# Shaping an antibody interface against a DUF6922 protein

The starting design was an antibody Fv, made of a heavy variable domain (VH) and a light variable domain (VL), set against a DUF6922 domain-containing protein from Bacteroidota. Every structure and outcome described here came from computer prediction, and none was measured.

Target sequence: MEKNKIWFIHRILEYGLLRDWVFILKKYGIDEIAQIAINLKDLDKKTISLISVLSGVPKENFLCYNTEASNQKHWNLKKVNE

Starting design: VH: QVQLQQSGPELVRPGASVKMSCKASGYTFKYSLMHWVKQRPGQALEWIGMIFPKSGSATLNQKFRGKATLNVDKSSNTAYMQLSSLTSEDSAVYYCARQFRGKTYWGQGTTLTVSS VL: DIQMTQSPASLSASVGETVTITCRASENINDFLTWYQQKQGKSPQLLVYNANDLAEGVPSRFSGSGSGTQFSLKINSLQPEDFGGYFCQHNFSDPYTFGGGTKLEVK

Residues are numbered sequentially along each chain, not by an antibody scheme. Binder residues are marked VH or VL, and all others belong to the target.

VH made most of the starting contacts. VH Leu33 and VH Phe52 rested on Gln35, VH Lys54 paired with Asp31, and VH Gln99 hydrogen-bonded to Asn39. VH Tyr31 covered the loop from Gly56 to Pro58, while VH Phe100 and VH Arg101 lay along Glu60, Asn61 and Leu63. VL met Lys41 and the target's N-terminal helix.

## Round 1: VH L33F

VH Leu33, in CDR-H1, packed against the helical residue Gln35. Replacing it with phenylalanine was predicted to be harmful. The variant could not be placed reliably on the target, so its contacts are unknown, but a rigid ring may have been too bulky beside the helix. The leucine stayed.

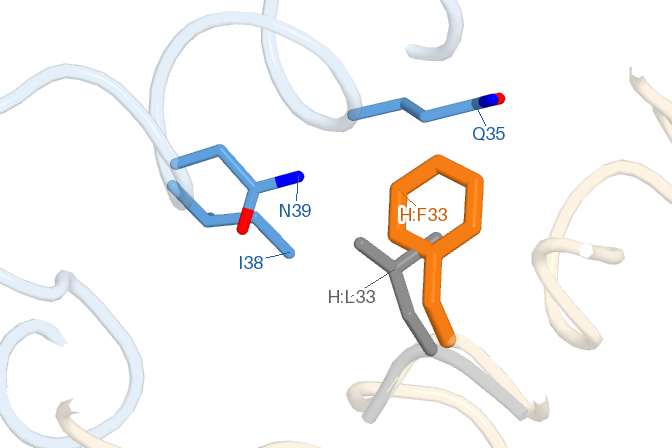
VH L33F laid onto the earlier pose near Gln35, Ile38 and Asn39, with the old side chain gray, the new one orange and target residues blue. Here and below, any dashes link polar atoms that lie close in one sampled model; the text follows the consensus of the predictions, so the two can differ.

## Round 2: VL D94A

VL Asp94, in CDR-L3, sat close to the like charge of Glu2. When it became alanine, predicted affinity fell, and no dependable pose emerged. Removing a repulsion was evidently not enough, perhaps because a methyl group offered little contact in return. The mutation was dropped.

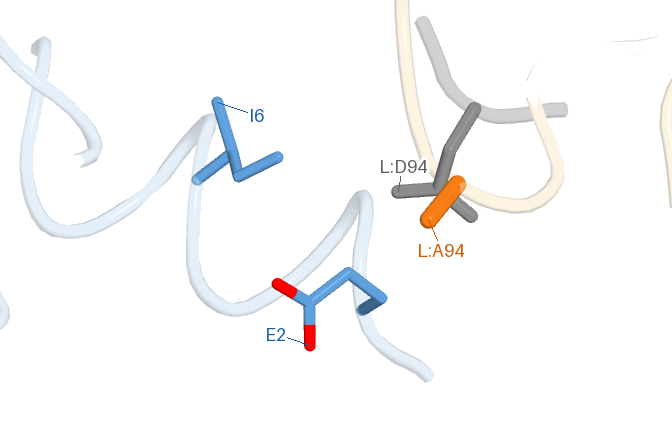
VL D94A with the target's Glu2 and Ile6.

## Round 3: VH F52M

This round put methionine in place of VH Phe52, the CDR-H2 residue lying against Gln35. The exchange lowered predicted affinity and was discarded. With the binding mode uncertain, one can only suggest that a flexible chain was a poor substitute for a flat, rigid face.

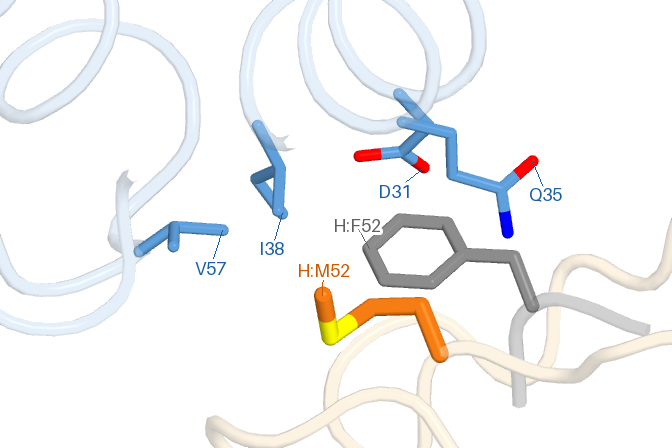
VH F52M beside the target's Asp31, Gln35, Ile38 and Val57.

## Round 4: VH K54E/VL N91K

VH Lys54 formed a salt bridge with Asp31 and a hydrogen bond to the backbone of Ser55, whereas VL Asn91 had no consistent partner. Changing them to glutamate and lysine, respectively, was predicted to be very harmful, and neither was kept. No reliable pose was found. Facing Asp31 with another acid is a plausible cause, although the VL mutation may have contributed.

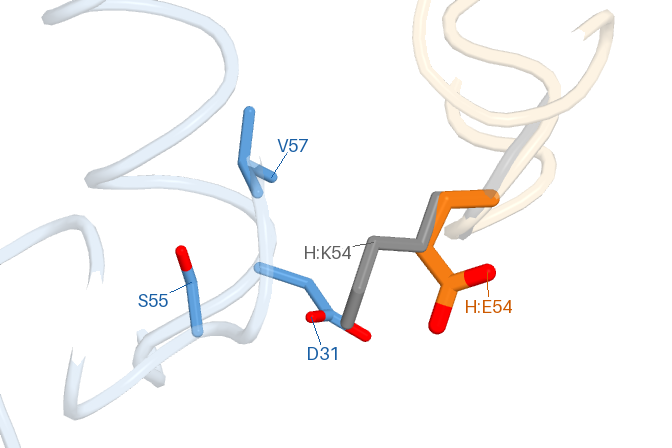
VH K54E laid onto the earlier pose, with the target's Asp31, Ser55 and Val57.

## Round 5: VH L33S/VL S93G

Two side chains were shortened together: VH Leu33, which touched Gln35, and VL Ser93, which touched Lys3. Predicted affinity dropped, the placement was uncertain, and the pair was set aside. Serine offers less nonpolar surface than leucine, and glycine can loosen a loop, so either could have been responsible.

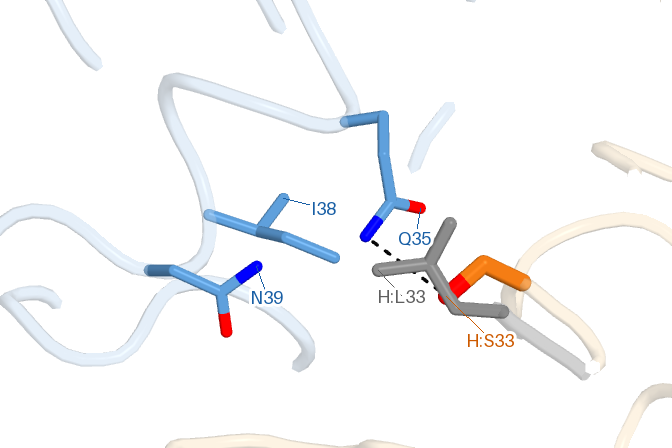
VH L33S near the target's Gln35, Ile38 and Asn39.

## Round 6: VH F52Y/VL S93Y

Tyrosine replaced both VH Phe52, against Gln35, and VL Ser93, against Lys3. The result was a steep fall in predicted affinity, with no trustworthy pose to inspect. The first mutation added only a hydroxyl and the second a whole ring. Either might have crowded the interface, and both were rejected.

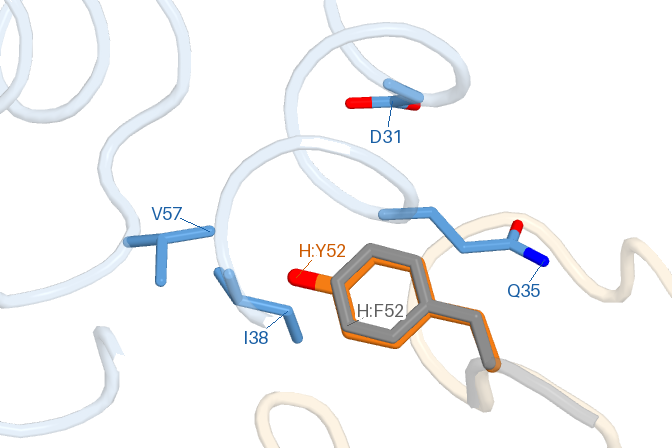
VH F52Y laid onto the earlier pose among the target's Asp31, Gln35, Ile38 and Val57.

## Round 7: VH T59Y

VH Thr59, in CDR-H2, only grazed Gln35. A tyrosine here was predicted to be harmful, so threonine remained. The longer side chain yielded no well-defined complex, and the contacts offer no explanation for the loss.

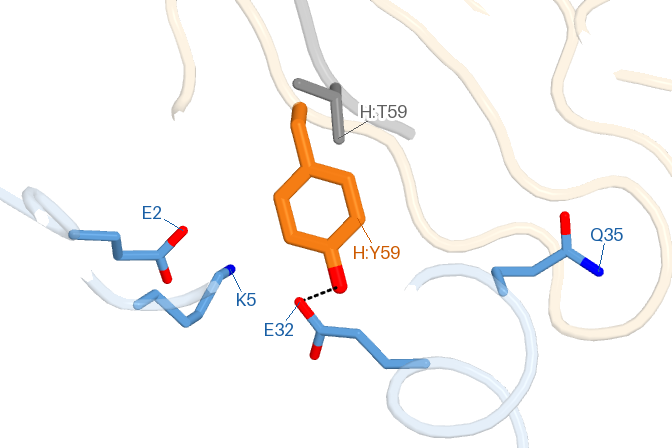
VH T59Y with the target's Glu2, Lys5, Glu32 and Gln35.

## Round 8: VH Y31A/F100K

VH Tyr31 lay across Gly56, Val57 and Pro58 and hydrogen-bonded to the Gly56 backbone, while VH Phe100 packed against Glu60 and Asn61. With alanine and lysine in their places, predicted affinity fell sharply, and the variant was abandoned. Its pose was unresolved. Losing two aromatic surfaces probably cost more than a lysine near Glu60 could repay, though the two effects cannot be separated.

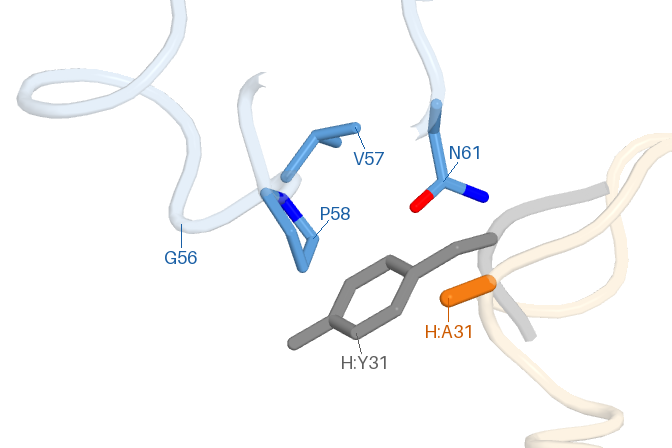
VH Y31A laid onto the earlier pose beside the target's Gly56, Val57, Pro58 and Asn61.

## Round 9: VH R101L

VH Arg101, in CDR-H3, leaned on Leu63. Substituting leucine was predicted to be strongly harmful and was not adopted. No firm pose was available, but the neighborhood includes Glu60 and Asn61, and a purely nonpolar side chain may have suited it poorly despite the nearby leucine.

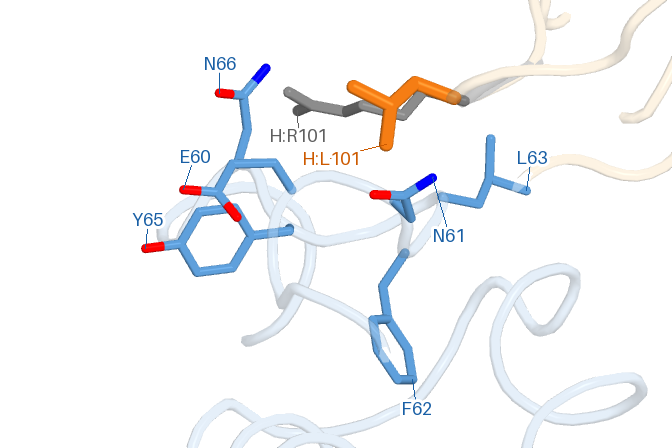
VH R101L laid onto the earlier pose, with target residues Glu60 to Leu63, Tyr65 and Asn66.

## Round 10: VH S32R

VH Ser32, in CDR-H1, made only glancing contact with Asn61. Arginine at this position brought a large drop in predicted affinity and left the binder without a clear placement. A long, charged side chain may not have fitted where serine did. The starting design remained the best design so far.

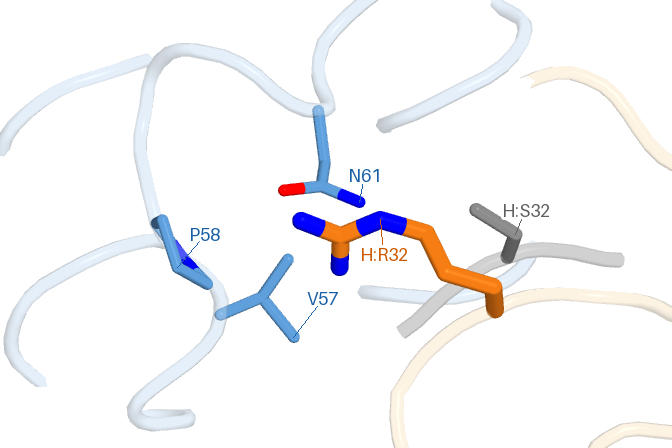
VH S32R laid onto the earlier pose near the target's Val57, Pro58 and Asn61.

## Round 11: VH F100Y

A hydroxyl was added to VH Phe100, the CDR-H3 ring against Glu60 and Asn61. This was predicted to be helpful, and the variant became the best design so far.

The tyrosine kept the same partners, but the pose shifted. VH Ser32 gained a hydrogen bond to Asn61, VH Ser55 gained one to Gln35, and VH Lys54 now packed against Asp31. Packing was lost between VH Leu33 and Gln35, VH Arg101 and Leu63, and VL Ser93 and Lys3. The hydroxyl showed no bond of its own, so the benefit probably came from the resettled interface.

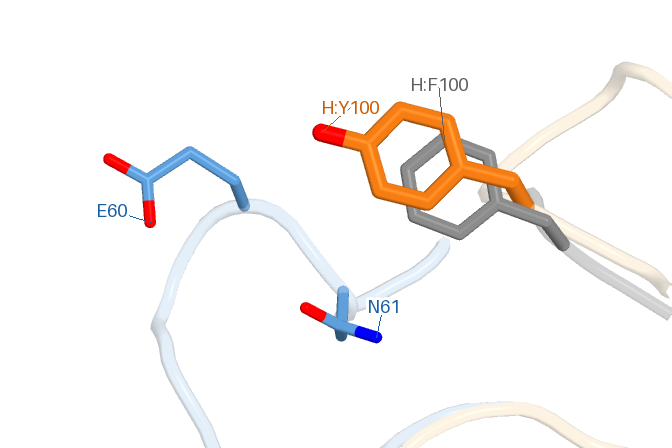
VH F100Y against the target's Glu60 and Asn61.

## Round 12: VL F92W

In the design carrying VH Tyr100, VL Phe92 of CDR-L3 rested on the loop residue Lys41. Predicted affinity rose when it became tryptophan, and the mutation was carried forward. The partner was still Lys41. The broader indole ring may have covered more of the lysine's hydrocarbon stem, a common way for aromatic residues to engage lysine.

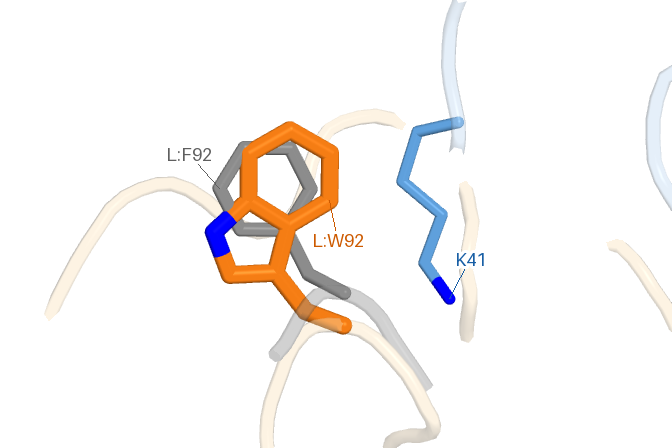
VL F92W against the target's Lys41.

## Round 13: VH R101N/VL N52Q

By now VH Arg101 packed against Glu60, and VL Asn52, in CDR-L2, hydrogen-bonded to Lys73. Changing them to asparagine and glutamine, respectively, was predicted to be helpful, and both were retained.

VH Asn101 formed a hydrogen bond to the backbone of Glu60, while VL Gln52 merely brushed Lys73. Elsewhere, the backbone of VL Trp92 gained a hydrogen bond to Lys41, although VH Leu33 lost its packing with Asn39 and VH Lys54 with Val57. Neither mutation was tested alone. Still, the contrast with round 9 suggests that VH position 101 valued hydrogen-bonding ability and did not require a charge.

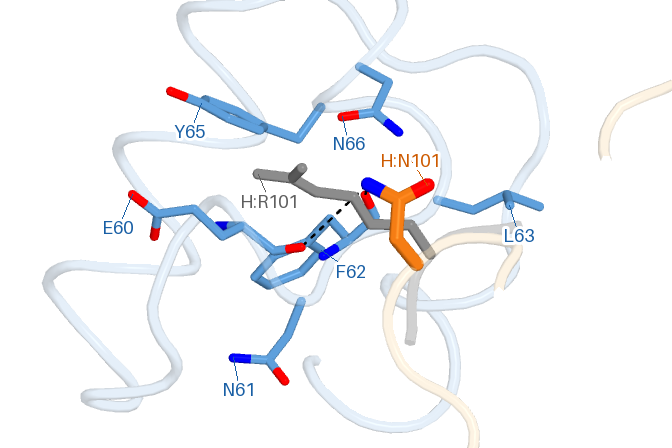
VH R101N with target residues Glu60 to Leu63, Tyr65 and Asn66.

## Round 14: VL D31I/D94Y

VL Asp31, in CDR-L1, had no lasting contact with the target, and VL Asp94 now hydrogen-bonded through its backbone to Lys3. Isoleucine and tyrosine in their places raised predicted affinity, giving a new best design so far.

VL Ile31 likewise found no partner, but VL Tyr94 packed against Ile6 and hydrogen-bonded to Asn39. A ring with a polar tip can span two helices in this way, which the alanine of round 2 could not have done. That makes the tyrosine the likelier contributor, though the paired change leaves this unproven.

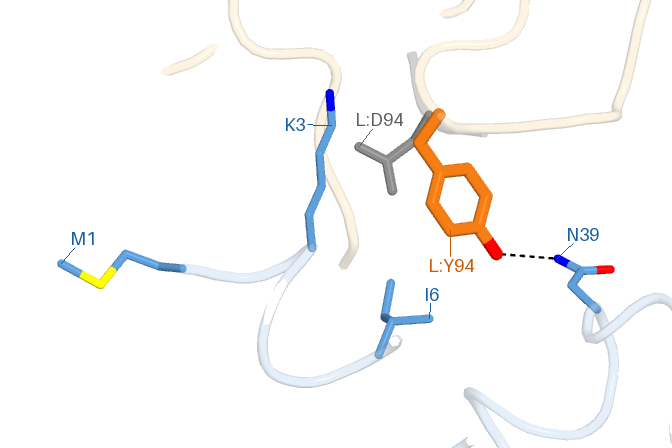
VL D94Y among the target's Met1, Lys3, Ile6 and Asn39.

## Round 15: VL F32L/N50D

VL Phe32, in CDR-L1, packed against Lys41 and Leu63, and VL Asn50, in CDR-L2, lightly touched Thr67. Their replacement by leucine and aspartate was predicted to be harmful, and neither was kept.

VL Leu32 reached the same two partners, but VL Asp50 had no stable contact. Two hydrogen bonds also disappeared, from VH Asn101 to the Glu60 backbone and from the VL Asn91 backbone to Lys41. The smaller side chain or the added charge may have unsettled the neighboring loops.

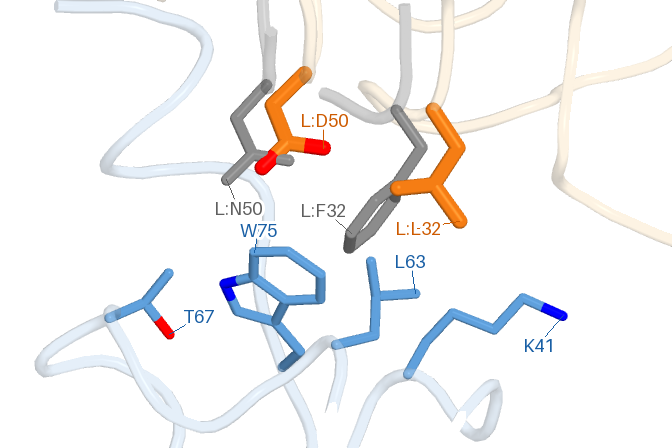
VL F32L/N50D with the target's Lys41, Leu63, Thr67 and Trp75.

## The best design overall

The design from round 14 was best, combining VH F100Y/R101N with VL D31I/N52Q/F92W/D94Y. Its predicted affinity was far above that of the starting design, and its interface was modelled with confidence.

Final design: VH: QVQLQQSGPELVRPGASVKMSCKASGYTFKYSLMHWVKQRPGQALEWIGMIFPKSGSATLNQKFRGKATLNVDKSSNTAYMQLSSLTSEDSAVYYCARQYNGKTYWGQGTTLTVSS VL: DIQMTQSPASLSASVGETVTITCRASENINIFLTWYQQKQGKSPQLLVYNAQDLAEGVPSRFSGSGSGTQFSLKINSLQPEDFGGYFCQHNWSYPYTFGGGTKLEVK

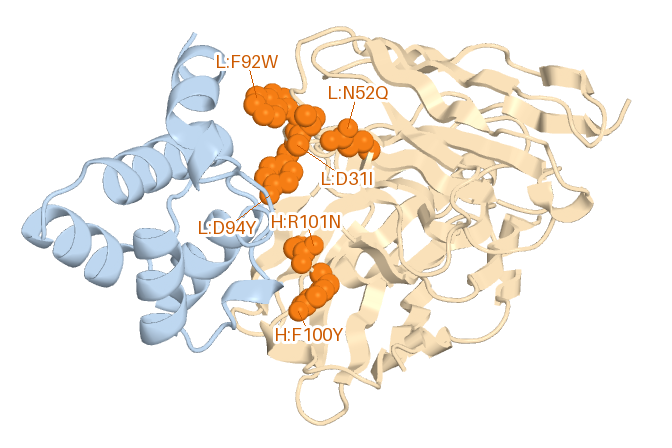
The final complex, with the target pale blue, the binder pale orange and the side chains that differ from the start as orange spheres.

## What the target wants from a binder

Along the helix from Asp31 to Asn39, the predictions favored moderate nonpolar side chains flanked by polar ones. VH Leu33 and VH Phe52 covered Ile38, with the ring also on Gln35. VH Lys54 supplied a positive charge for Asp31, VH Ser55 and the backbone of VH Ser57 bonded to Gln35, and Asn39 took hydrogen bonds from VH Gln99, VL Tyr96 and VL Tyr94, which also reached Ile6.

From Gly56 to Leu63, the favored pattern was aromatic packing by VH Tyr31 and VH Tyr100, with small hydrogen-bonding residues at VH Ser32 and VH Asn101. Lys41 was best accommodated by the rings of VL Phe32 and VL Trp92, together with backbone hydrogen bonds from CDR-L3.

The predictions disfavored extra bulk at VH positions 32, 33 and 59, methionine at VH 52, leucine at VH 101 and alanine at VL 94. With less certainty, because those mutations came in pairs, they also argued against facing the target's Asp31 with an acid and against removing the interface's aromatic rings.